A binder for this site on the TfoX/Sxy family protein from Alphaproteobacteria faces a mixed chemical problem. The largely helical surface combines arginines, acidic side chains and nonpolar patches, and any polar group that loses its water on binding needs a new partner. The binder here is a nanobody, with loops CDR1, CDR2 and CDR3. All structures and binding effects described are computed predictions, not measurements.

Target sequence: MNRTDRPIAELKNMGPKTSVWLAEIGIHTERDLRQRGIIDAYIEVKARNPRIVNLMMLWALQGALMDINCLHLPDEIKAALKQDLINHT

Starting nanobody: QVQLQESGGGLVQAGGSLRLSCTTSGFLSIVYAISWFRQAPGEEREFVGAIMSINGSTDYADSVKGRFTISRDNAKNTFYLQMNSLKTEDTAVYYCAKSKTYTAGREPDVYAYWGQGTQVTVSS

Residues are numbered sequentially along each chain, without an antibody scheme. Each variant is made from, and compared with, the incumbent, the best design so far.

What happens with I30N in CDR1 and Y102W in CDR3? The pair is predicted to be strongly deleterious. In the starting design, binder I30 rests against target A80 and Q83, while binder Y102 lies against target I77. The variant cannot be placed reliably on the target. Lost nonpolar contact or an oversized ring could be responsible, but the swaps are not separated.

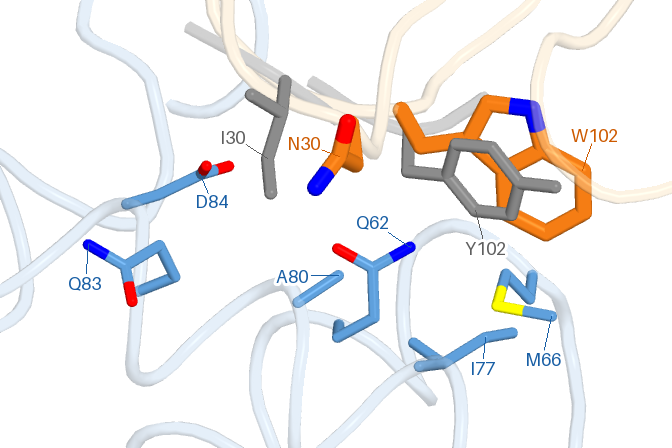
I30N and Y102W near target Q62, I77, A80 and Q83, with old side chains gray, new ones orange and target residues blue. Each close-up shows one of several predicted models, with close polar atoms joined by dashes; some don't hold up in repeat predictions, and the text doesn't count them.

How does Y102L fare? It is predicted to be beneficial and becomes the incumbent. Leucine keeps the contact with target I77, although the backbone hydrogen bond to target Q62 goes. Binder T103 gains backbone-mediated hydrogen bonds with target R34 and L65, and binder E107 bonds to target N2. The smaller nonpolar side chain may let CDR3 settle more favorably.

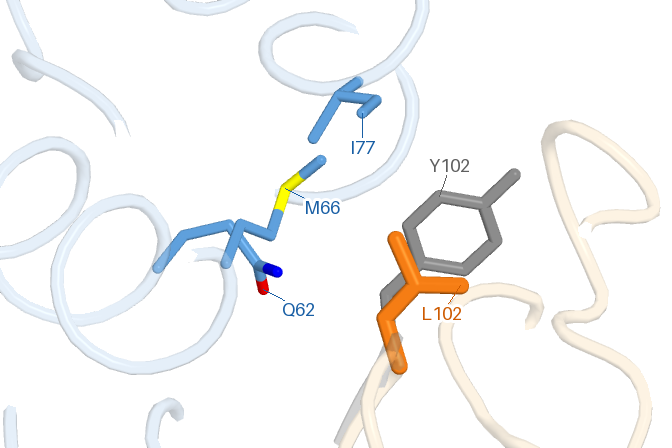
Y102L beside target Q62, M66 and I77.

What do L28F in CDR1 and T103I in CDR3 do together? The predicted effect is strongly deleterious. In the incumbent, the backbone of binder L28 bonds to target N87, and binder T103 nestles against target L65 and M66 while bonding to the L65 backbone. Isoleucine lacks threonine's hydroxyl, which may matter, but without a trustworthy model of the complex the cause stays open.

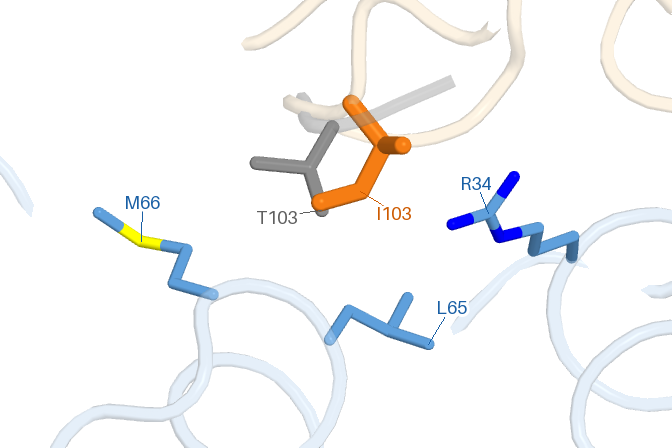
T103I with target R34, L65 and M66.

Does D109E in CDR3 make a difference? Yes, it is predicted to be deleterious. Either acid forms a salt bridge with target R31 and uses its backbone to bond to target Q35. Glutamate is longer and more flexible, but the unchanged contacts do not explain the result.

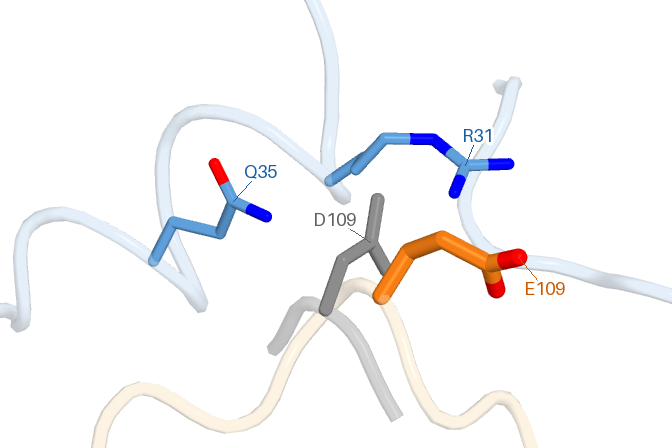
D109E next to target R31 and Q35.

What follows from G105W in CDR3? This swap is predicted to be neutral, so glycine stays. Glycine only grazes target R34, whereas tryptophan spreads over target R3, E30 and R34. Binder E107 meanwhile loses its hydrogen bond to target N2, which may offset the added packing.

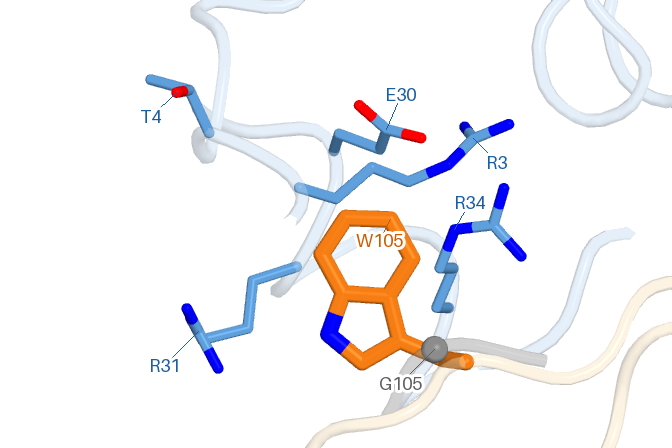
G105W among target R3, T4, E30, R31 and R34.

How do T101D and T103Q in CDR3 compare with the incumbent? They are predicted to be deleterious. Binder T101 contacts target R34 and L65; aspartate keeps L65 but shifts to target G37 and I38, bonding to the I38 backbone. Binder Q103 still touches target L65 but lacks threonine's hydrogen bonds, and binder E107 loses its links to target N2 and R31. The new contacts apparently fail to repay these losses.

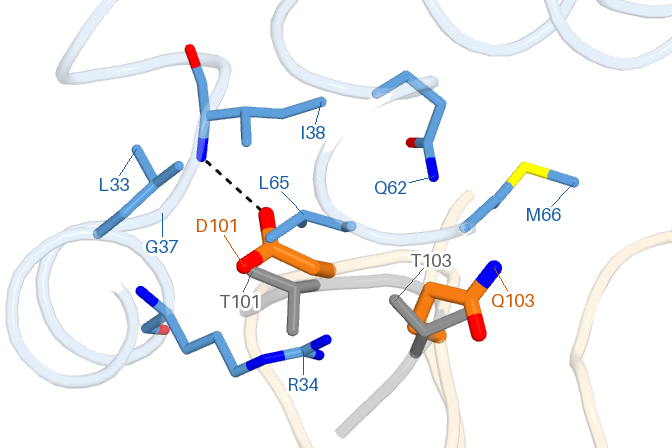
T101D and T103Q with target R34, G37, I38, L65 and M66.

What about I54V in CDR2 with E107K in CDR3? The combination is predicted to be strongly deleterious. In the incumbent, binder I54 leans on target E76, and binder E107 bonds to target N2 and pairs with target R31. No dependable binding arrangement emerges for the variant. Repulsion between lysine and arginine is a plausible cause, though the valine may contribute.

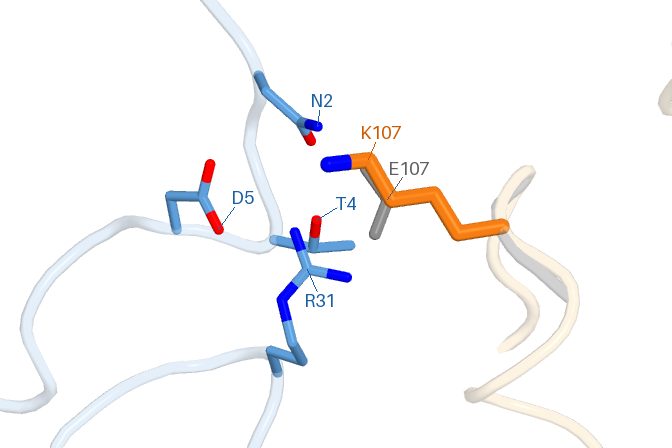
E107K, laid onto the incumbent's pose, near target N2, T4, D5 and R31.

Where do A104Y and E107A, both in CDR3, lead? The prediction is deleterious. Tyrosine at binder position 104 merely brushes target R34, as alanine does, while binder A107 gives up glutamate's links to target N2 and R31. Binder T103 also loses its hydrogen bonds, although binder S29 gains a bond to target D84. The polar losses in CDR3 probably dominate.

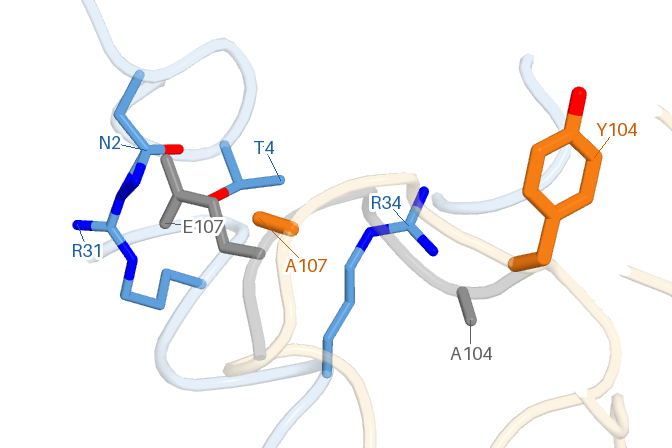
A104Y and E107A with target N2, T4, R31 and R34.

What does A112N in CDR3 do? It is predicted to be strongly beneficial and joins Y102L in the incumbent. Alanine has no lasting contact with the target, whereas asparagine hydrogen-bonds to the backbone of target Q35. Its short amide seems to supply an anchor from a previously idle position, outweighing the lost packing of binder T103 against target M66.

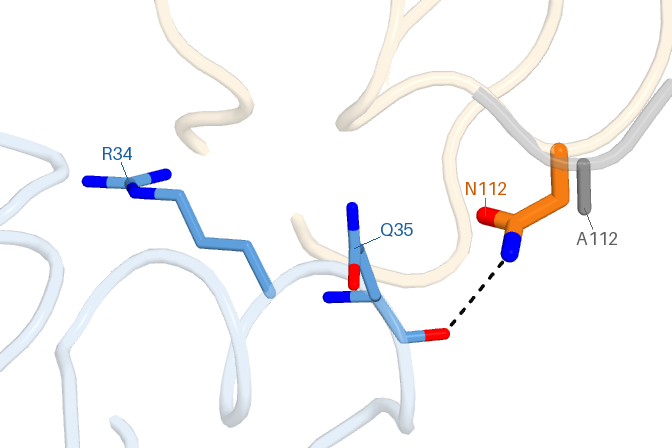
A112N beside target R34 and Q35.

How does the design respond to V31N in CDR1 plus I54V in CDR2? These swaps are predicted to be strongly deleterious. Binder V31 fits against target A80, L81 and D84. Asparagine adds hydrogen bonds to D84 and the A80 backbone but packs only against A80. Binder V54 keeps target E76 and loses A80. The new bonds may not cover the cost of lost packing and of stripping water from an amide.

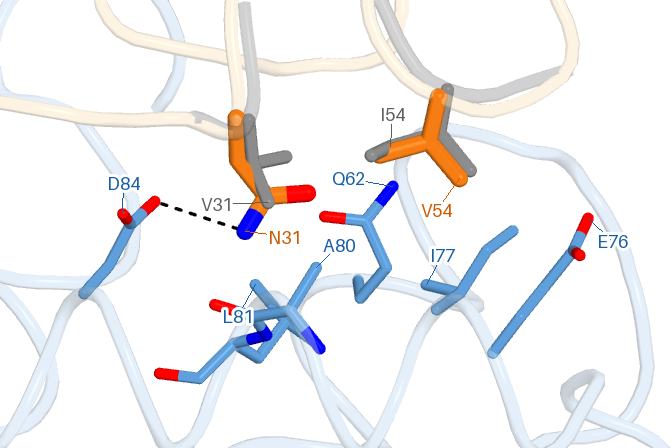
V31N and I54V near target E76, A80, L81 and D84.

What is the effect of S29Y in CDR1? It is predicted to be neutral, and serine is retained. Serine scarcely reaches target D84; tyrosine contacts target I39, D84 and H88 and bonds to target D40. Other hydrogen bonds appear, but binder K100 loses its salt bridge to D40, and binder V31 and T101 lose some packing. This looks like an even trade.

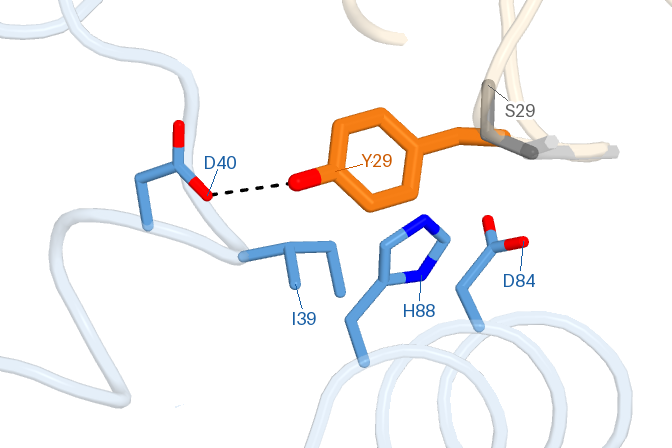
S29Y among target I39, D40, D84 and H88.

What if V31I in CDR1 accompanies L102A in CDR3? A strongly deleterious effect is predicted. Binder I31 keeps target A80 and L81 and trades packing against D84 for I77. Binder A102 loses leucine's contact with target I77 and only skims target Q62. The hydrogen bonds that arrived with Y102L also vanish, which suggests that leucine helps seat the loop, though neither swap is tested alone.

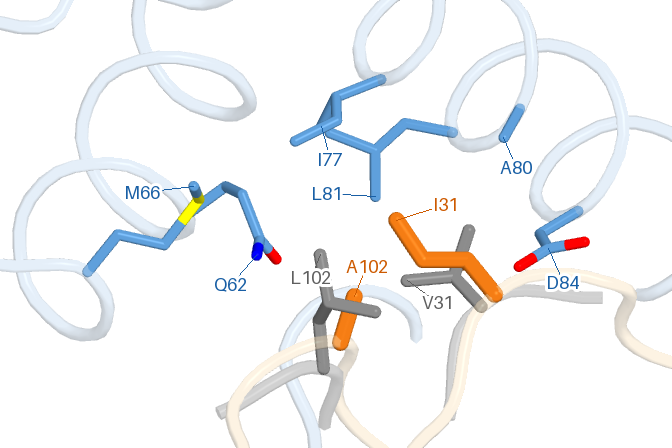
V31I and L102A with target Q62, I77, A80, L81 and D84.

How does T103M in CDR3 turn out? It is predicted to be deleterious. Methionine preserves the bond from the binder backbone to target R34 and touches target M66, but the bond to the backbone of target L65 disappears. A small hydroxyl-bearing side chain seems preferable here, consistent with the variants containing T103I and T103Q.

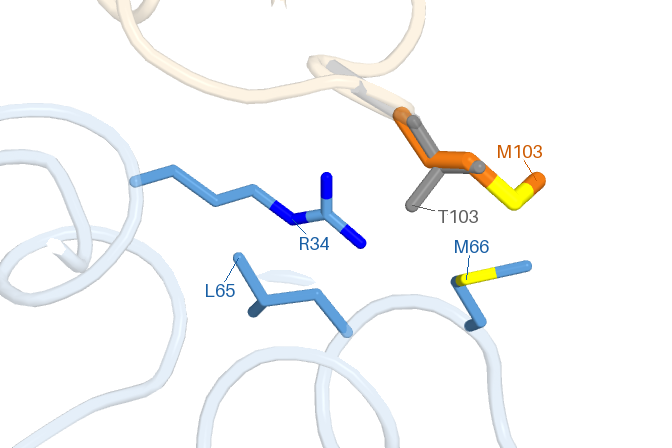
T103M beside target R34, L65 and M66.

What comes of pairing K100N with V110L in CDR3? Together they are predicted to be neutral, leaving the incumbent unchanged. Binder K100 contacts target G37 and forms a salt bridge with target D40, while asparagine makes only glancing contacts. Binder L110 keeps valine's contact with target R34 and extends to target T4 and R31. A loss and a gain may be cancelling.

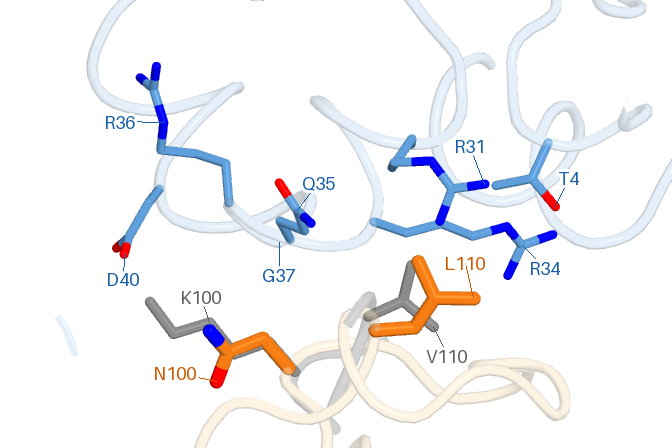
K100N and V110L with target T4, R31, R34, G37 and D40.

What does E107A do by itself? The swap is predicted to be strongly deleterious. In this incumbent, binder E107 bonds to target N2 and T4 and forms a salt bridge with target R31; alanine holds no persistent contact. Because the swap stands alone, it supports a real role in the model for glutamate's reach and charge, in line with the earlier variants that replace it.

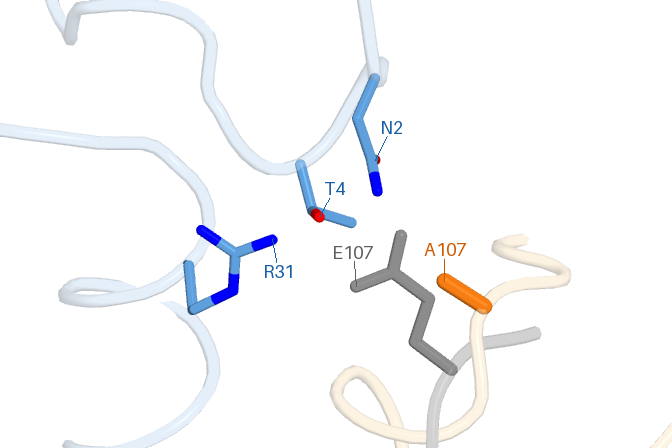
E107A near target N2, T4 and R31.

How do N55G in CDR2 and V110L in CDR3 perform? They are predicted to be beneficial, and both enter the incumbent. Binder position 55 hardly meets target E76 before or after. Binder L110 adds target T4 to its contact with R34, and binder D109 gains a bond to target Q35, while binder E107 lets go of T4. Leucine's longer reach may help, but so may glycine's backbone freedom, and the credit cannot be divided.

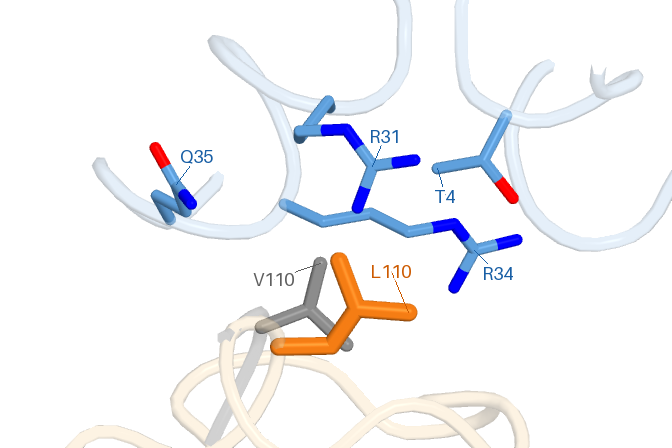
V110L with target T4, R31, R34 and Q35.

What results from G55E in CDR2? It is predicted to be deleterious. Glycine sits at the fringe of target E76, and glutamate only grazes target P74, E76 and I77. Binder E107 regains its bond to target T4 as binder L110 loses that contact. An acid near E76 may be repelled, or the loop may prefer glycine's flexibility.

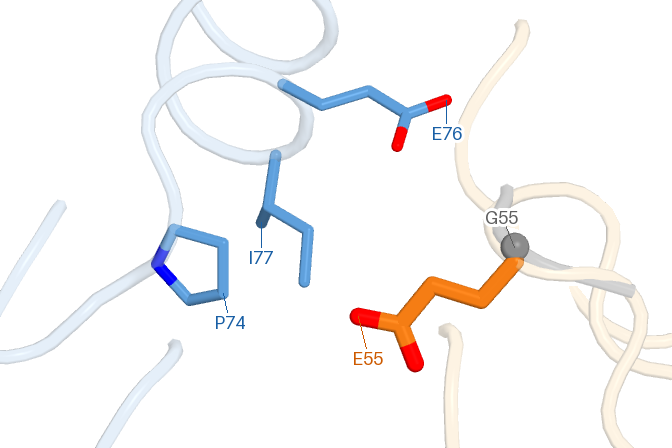
G55E near target P74, E76 and I77.

The best design overall carries N55G, Y102L, V110L and A112N. It is predicted to be far better than the start, and its interface is modelled with confidence.

Final nanobody: QVQLQESGGGLVQAGGSLRLSCTTSGFLSIVYAISWFRQAPGEEREFVGAIMSIGGSTDYADSVKGRFTISRDNAKNTFYLQMNSLKTEDTAVYYCAKSKTLTAGREPDLYNYWGQGTQVTVSS

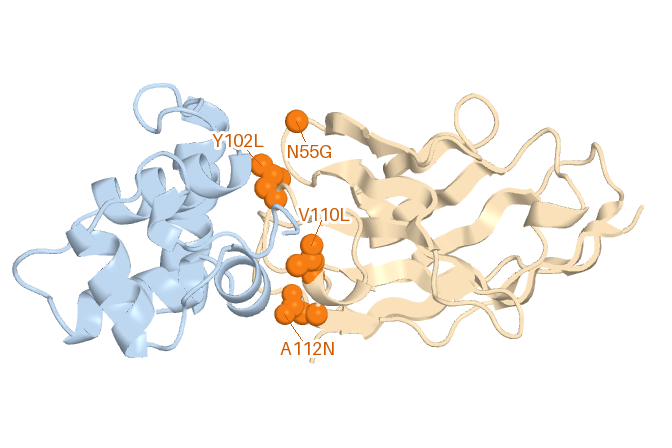
The whole final complex, with the target pale blue, the binder pale orange and the side chains that differ from the start as orange spheres.

Against this target, the predictions favor aliphatic side chains along the helical stretch from target E76 to D84. Binder I30, V31, I54 and L102 cover that surface, with the backbones of I30 and V31 bonding to target D84. Leucine does better than tyrosine at binder position 102. Elsewhere, binder T101 and L110 supply packing against target R34.

The favored polar contacts come mainly from CDR3. Binder E107 and D109 present acids to target R31, binder T103 offers a small hydroxyl-bearing side chain to the backbone of target L65, and binder N112 offers an amide to the backbone of target Q35. Binder K100 pairs with target D40, although neutral variants do without that bridge.

The predictions argue against removing the acid at binder position 107, lengthening the one at 109, placing one at 55, or enlarging T103. Variants that make binder positions 30 or 31 polar, shorten 54, or put alanine or tryptophan at 102 also fare poorly, though always with a second swap present. Large aromatics at binder positions 29 and 105 bring no predicted gain, so added contact is best weighed against the interactions it displaces.